A glutamate on a loop of Deferribacter ribosome-binding factor A is touched by both chains of the antibody Fv studied here. Beside it lie a tyrosine and a leucine, and a second loop, rich in acidic residues, extends the site.

Target: MEKGYRARRVSELIREELSKLIIYEVKDPLVKSVIITAVKVSNDLSLAKIYFRSYDLEMDLNDVLKGLNRSKGFLRENIKKSLRLKKIPSLEFYIDDVVDEGLKIDNIIKKLHDS

Starting Fv: VH: QVQLQESGPGLVKPSETLSLTCTVSGGSVSSSYQQLGWIRQPPGKGLEWIGSIVNGEVLLYNPSLKSRVTISVDTSKNQFSLKMNSMTAADTAVYYCARATARSLSKSSGKPTAGIDYWGQGTLVTVSS VL: QSALTQPPSVSGAPGQRVAISCTGSSANIGAGSSVHWYQQLPRTAPKLLIYGNDKRPSGVPDRFSGSQSGTSASLVITGLQPEDEADYFCQSRDASNFEWVFGTGTKVTVL

Every structure and every shift in binding described here is a computed prediction, not a measurement. Antibody residues are marked HC (heavy chain) or LC (light chain) and numbered sequentially along each chain, without an antibody numbering scheme. Unmarked residues belong to the target. Each mutant is compared with the parent, the best design so far.

## Mutant 1: HC 103 and 104

HC R103Q with HC S104Y leaves predicted affinity about the same. The CDR-H3 arginine forms a salt bridge with D114 but also lies against the like-charged K110. Glutamine gives up both, so the lost attraction and relieved repulsion may cancel. The new tyrosine only grazes L61. Neither mutation is kept.

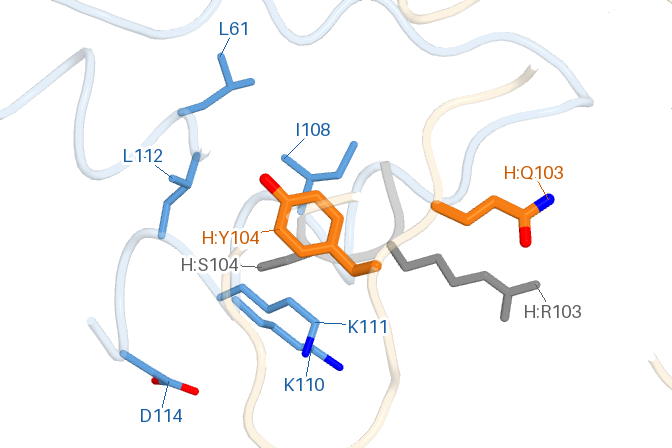
HC R103Q and HC S104Y near L61, K110 and D114, with old side chains gray, new ones orange and target residues blue. Throughout, dashed lines are the polar contacts of just the one model drawn; some don't hold up in repeat predictions, and the text doesn't count them.

## Mutant 2: HC 34, 110 and 112

With HC Q34I, HC G110Y and HC P112Y, predicted affinity is higher, and this mutant becomes the parent. Where glycine only brushes D60, HC Y110 packs against L61, I95 and D97, hydrogen-bonds to D97 and pairs its backbone with that of L61. A tyrosine suits such a mixed patch, offering a ring to the aliphatic residues and a hydroxyl to the acid.

HC Y112 loses the proline's packing on E58 and M59, and HC I34 scarcely reaches the target. The pose shifts, and HC R103 gains a salt bridge with D106. HC Y110 makes the most visible gain, but the three contributions cannot be separated.

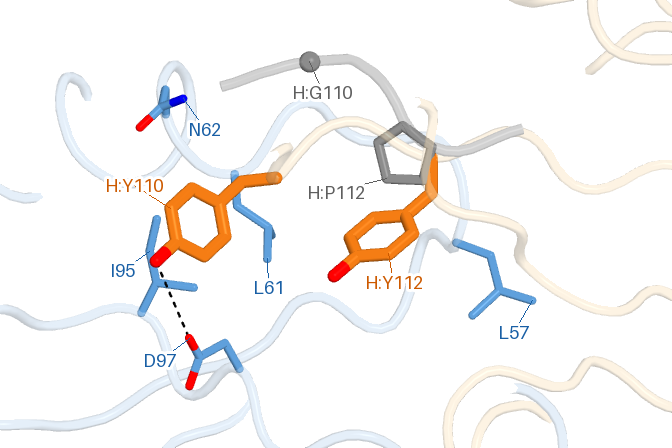
HC G110Y and HC P112Y near L57, L61, I95 and D97, with the old binder laid onto the new pose.

## Mutant 3: LC 34

LC S34Q makes no appreciable difference to predicted affinity and is dropped. This CDR-L1 position trades a backbone hydrogen bond to E58 for packing against it. As the pose shifts, the HC R103 bridge to D106 and the LC R93 bond to the E58 backbone disappear, perhaps offsetting the new packing.

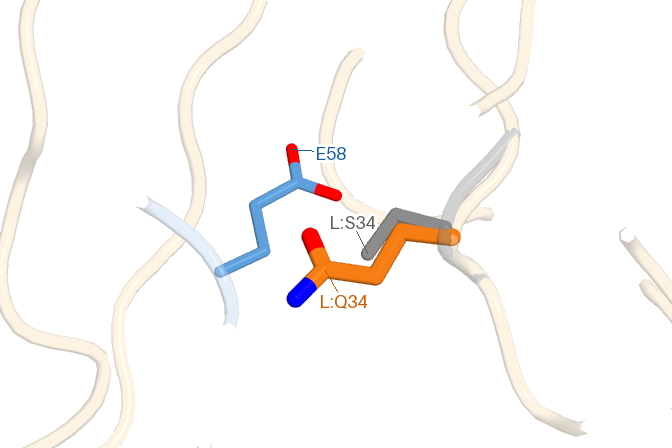
LC S34Q beside E58, with the old binder laid onto the new pose.

## Mutant 4: HC 102

HC A102Y is expected to hurt binding, so the parent stays. Alanine and tyrosine both rest against L57, so the ring finds no new partner. In the altered pose HC Y112 gains contacts with L57 and D100, but HC S32 loses R53, HC V54 loses L57 and HC R103 loses its bridge to D106. The extra bulk may displace a better arrangement.

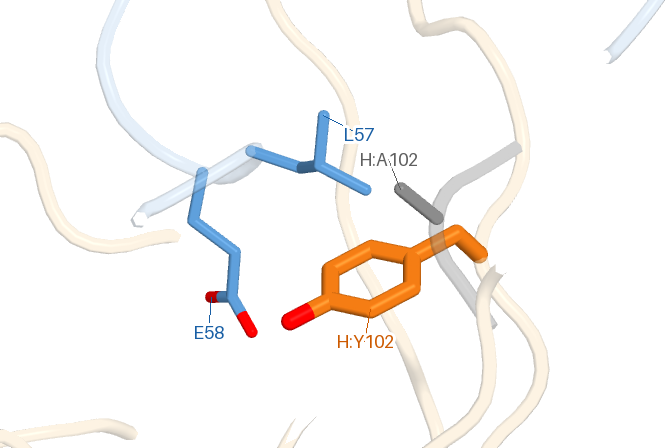
HC A102Y beside L57 and E58.

## Mutant 5: LC 36 and 96

Predicted affinity is lower with LC H36Y and LC S96N, and both are discarded. Locally, each looks attractive: the tyrosine keeps histidine's hydrogen bond to E58 and adds packing, while the backbone of LC N96 bonds to K32. However, HC A114 and LC R93 each lose a hydrogen bond with E58, and LC F98 leaves M59. The larger ring may disturb the network around the glutamate, though it is not tested alone.

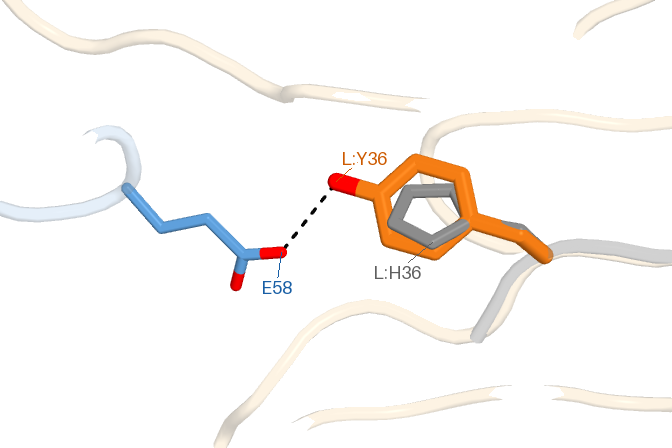
LC H36Y beside E58, with the old binder laid onto the new pose.

## Mutant 6: HC 33, 110 and 114

Combining HC Y33H, HC Y110L and HC A114L lowers predicted affinity, and the parent stands. The histidine abandons tyrosine's contacts with R53, D96 and D100 for V99, G102, L103 and D106. HC L110 still covers L61 and I95 but, lacking the ring and hydroxyl, loses D97. HC L114 stays on L57 without alanine's backbone bond to E58. Any of these losses, or the accompanying shift in pose, could be responsible.

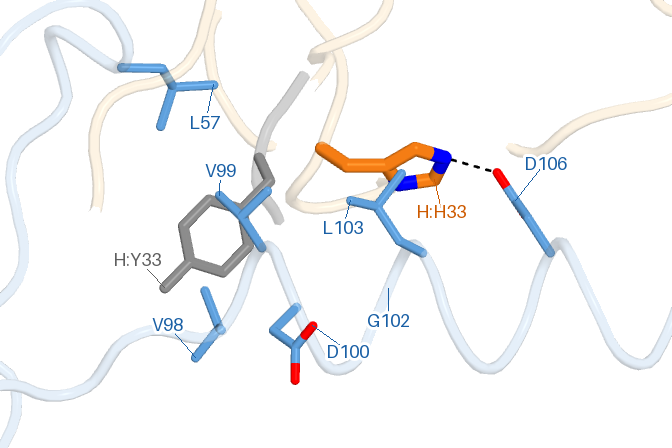
HC Y33H among V99, D100, G102, L103 and D106.

## Mutant 7: HC 111 and LC 98

HC K111E together with LC F98P gives much lower predicted affinity and is rejected. In the parent, the lysine lies against D60, and the phenylalanine covers S33, Y55, D56 and M59. The mutant cannot be placed reliably on the target, so its contacts are unknown. A glutamate beside D60 would plausibly be repelled, and proline offers less surface than phenylalanine, but this pair cannot show which matters.

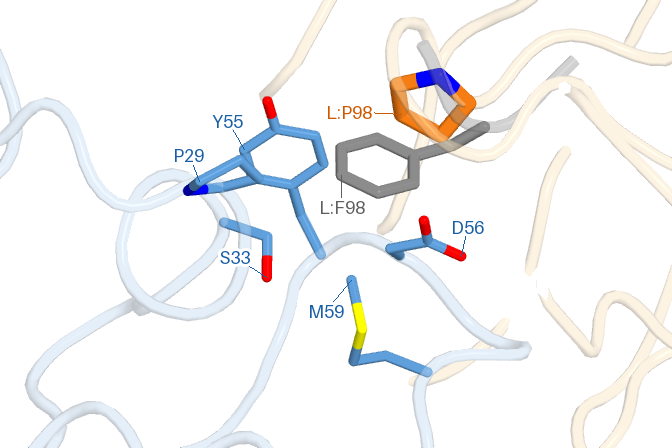
LC F98P with S33, Y55, D56 and M59.

## Mutant 8: HC 112

HC Y112H is expected to hurt, and tyrosine is retained. Both rings touch L57 and E58 only lightly. Histidine loses a marginal contact with L61, and the HC R103 bridge to D106 also goes. These sparse contacts explain little; tyrosine may help to shape CDR-H3.

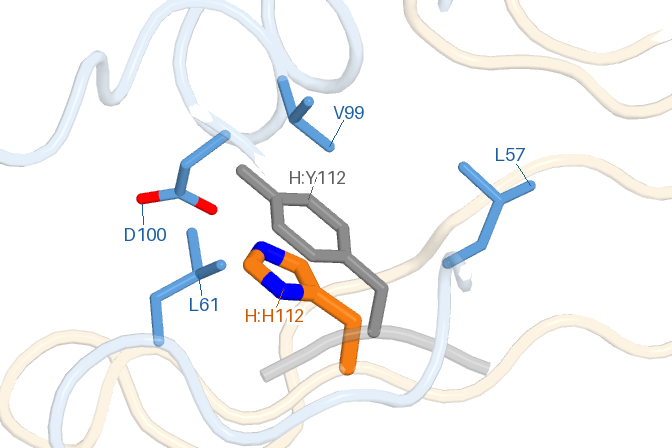
HC Y112H near L57, L61, V99 and D100.

## Mutant 9: HC 100 and LC 93

With HC A100L and LC R93V, predicted affinity falls sharply, and neither is carried forward. The parent's arginine packs against D56 and E58, forming a salt bridge to the first and a hydrogen bond to the backbone of the second. A valine side chain can supply neither polar interaction. The alanine only skims L57, and leucine might crowd its surroundings. With no trustworthy model of the complex, both explanations remain inferences.

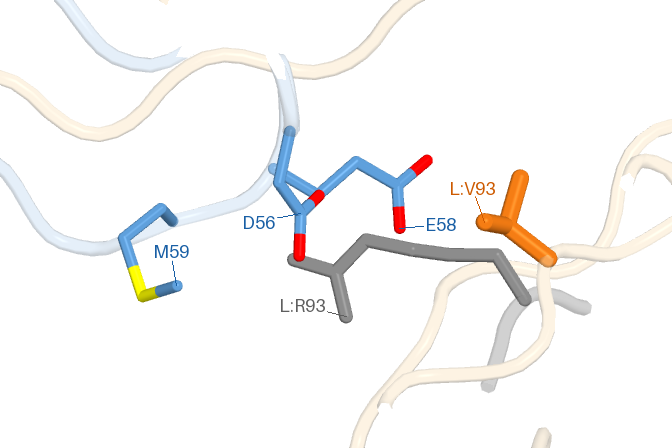
LC R93V with D56, E58 and M59.

## Mutant 10: HC 31

HC S31N is predicted to be roughly neutral and is not adopted. Serine's hydrogen bond to E101 dwindles to a slight touch, and in the shifted pose HC Q35 replaces HC V54 against L57. That hydrogen bond seems either dispensable or readily compensated.

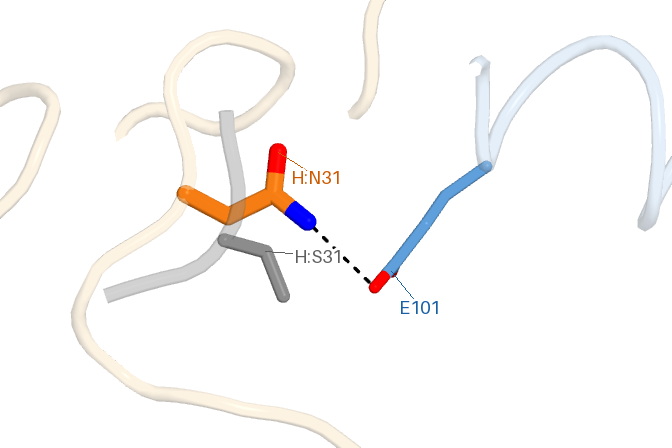
HC S31N beside E101, with the old binder laid onto the new pose.

## Mutant 11: HC 102, HC 114 and LC 36

HC A102F, HC A114R and LC H36K are together expected to hurt greatly, leaving the parent in place. Both alanines sit against L57, while the HC A114 backbone and LC H36 hydrogen-bond to E58. No dependable pose emerges for the mutant. Crowding at L57 would fit mutants 4 and 6, which also enlarge these alanines, but no single mutation can be blamed.

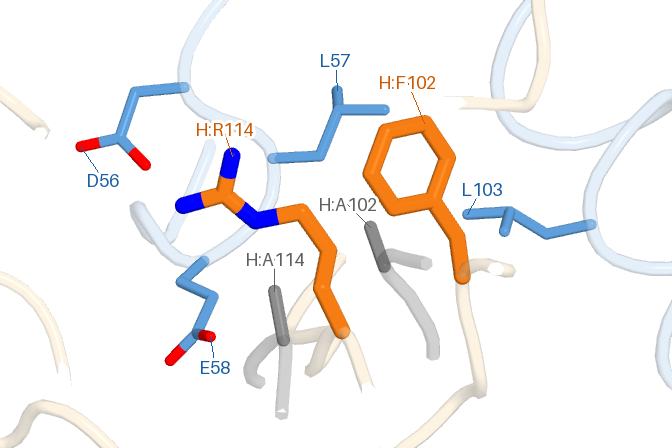
HC A114R and HC A102F with D56, L57, E58 and L103.

## Mutant 12: HC 55

HC N55F raises predicted affinity and joins the parent. The CDR-H2 asparagine hardly reaches I35, S54 and L57, whereas phenylalanine packs against all three and R53. Here the gain belongs to one mutation. The likely reason is that a broad nonpolar ring covers a partly hydrophobic patch that the small amide leaves underfilled.

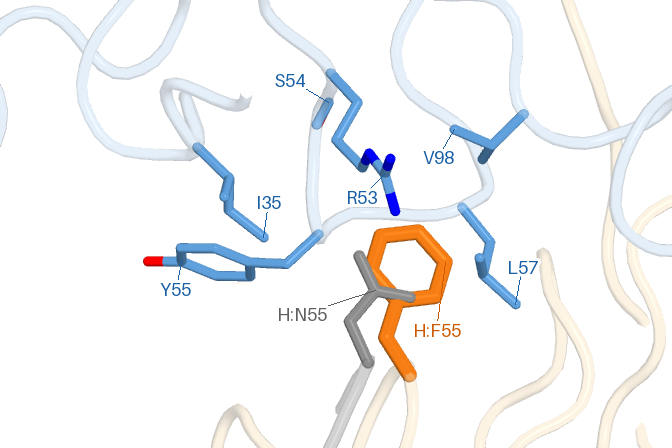
HC N55F among I35, R53, S54 and L57.

## Mutant 13: HC 58, LC 95 and LC 98

Predicted affinity holds about steady with HC V58I, LC A95P and LC F98P, so none is kept. Isoleucine adds I35 to valine's contact with Y55, and LC P95 merely brushes D56. LC P98 retains Y55 and D56 but gives up K32, S33 and M59. Elsewhere, LC R93 gains a salt bridge with E58 and LC S96 loses its bond to K32. Gains may balance losses. Since proline is tolerated here, suspicion in mutant 7 moves toward HC K111E, although the backgrounds differ.

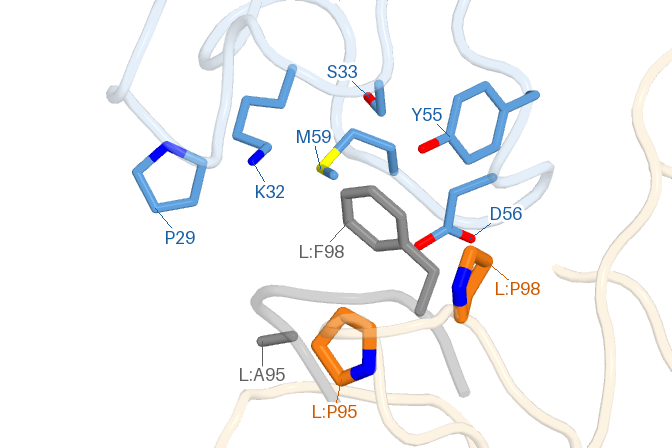
LC F98P and LC A95P near P29, K32, S33, Y55, D56 and M59.

## Mutant 14: HC 32 and LC 97

The pair HC S32P and LC N97Y has lower predicted affinity and is set aside. Proline settles against V98, which serine hardly touches, while the tyrosine finds no stable partner. HC Y33 gains contacts with G102 and D106, but LC R93 loses its bond to the E58 backbone and LC F98 leaves K32. The contacts offer no clear explanation.

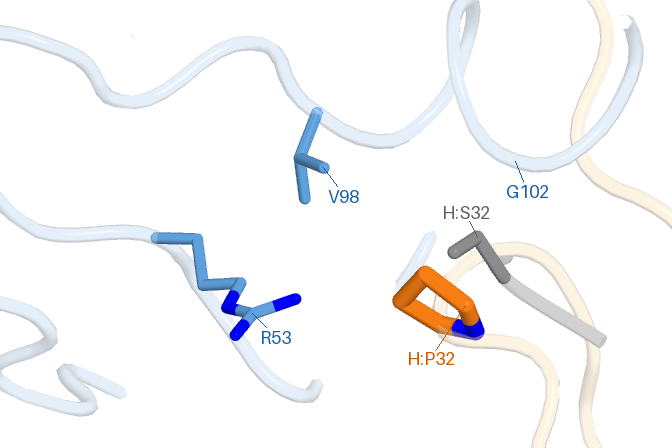
HC S32P near R53, V98 and G102.

## Mutant 15: LC 34 and 36

LC S34Q with LC H36K is expected to help, and both are carried forward. Lysine replaces histidine's hydrogen bond to E58 with a salt bridge. Glutamine packs against E58 and bonds to it through its own backbone, where serine makes only slight contact. The pose shifts, costing E58 its hydrogen bonds with HC A114 and LC R93 but adding HC contacts with D100, G102 and L103.

Glutamine alone is neutral on an earlier parent, which suggests that the new charge, or the pairing, matters. The same lysine appears in mutant 11, where the two enlarged alanine positions may have overwhelmed any benefit.

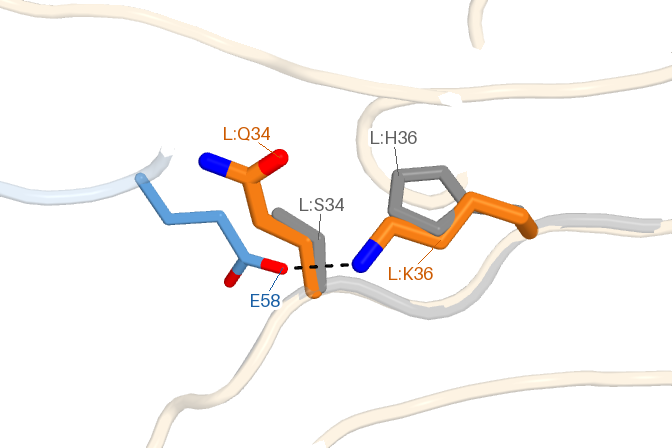
LC S34Q and LC H36K around E58, with the old binder laid onto the new pose.

## What the predictions favor

Mutant 15 is the best design overall, carrying HC Q34I, HC N55F, HC G110Y, HC P112Y, LC S34Q and LC H36K. Its predicted affinity is much higher than that of the starting Fv, and its interface is modelled with moderate confidence.

Final Fv: VH: QVQLQESGPGLVKPSETLSLTCTVSGGSVSSSYIQLGWIRQPPGKGLEWIGSIVFGEVLLYNPSLKSRVTISVDTSKNQFSLKMNSMTAADTAVYYCARATARSLSKSSYKYTAGIDYWGQGTLVTVSS VL: QSALTQPPSVSGAPGQRVAISCTGSSANIGAGSQVKWYQQLPRTAPKLLIYGNDKRPSGVPDRFSGSQSGTSASLVITGLQPEDEADYFCQSRDASNFEWVFGTGTKVTVL

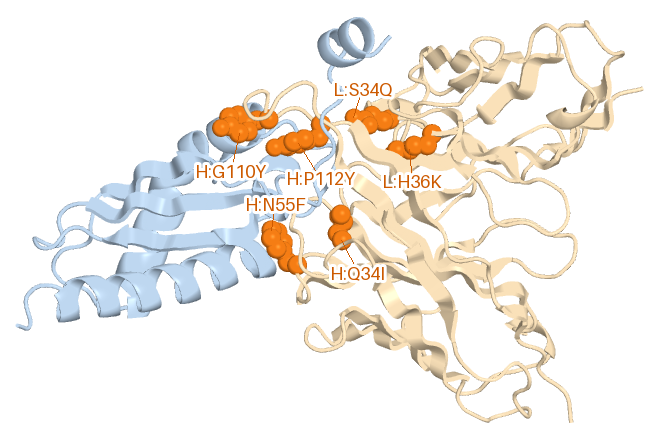
The final complex, with the target pale blue, the binder pale orange and side chains that differ from the start as orange spheres.

The predictions favor positive charge around D56 and E58, supplied by LC R93 and LC K36, with LC Q34 packed alongside. They also favor aromatic rings on the neighboring surfaces: HC F55 on I35 and R53, HC Y110 on L61, I95 and D97, HC Y112 on L61 and L103, and HC Y33 on R53 and the loop around D100. Single mutations support HC F55 and HC Y112 directly, while the evidence for the rest comes from combinations.

Against L57, small side chains appear preferable at HC 102 and probably at HC 114. Bulk there is best avoided, as are, more tentatively, an acid at HC 111 beside D60, a tyrosine at LC 36 and the loss of the arginine at LC 93.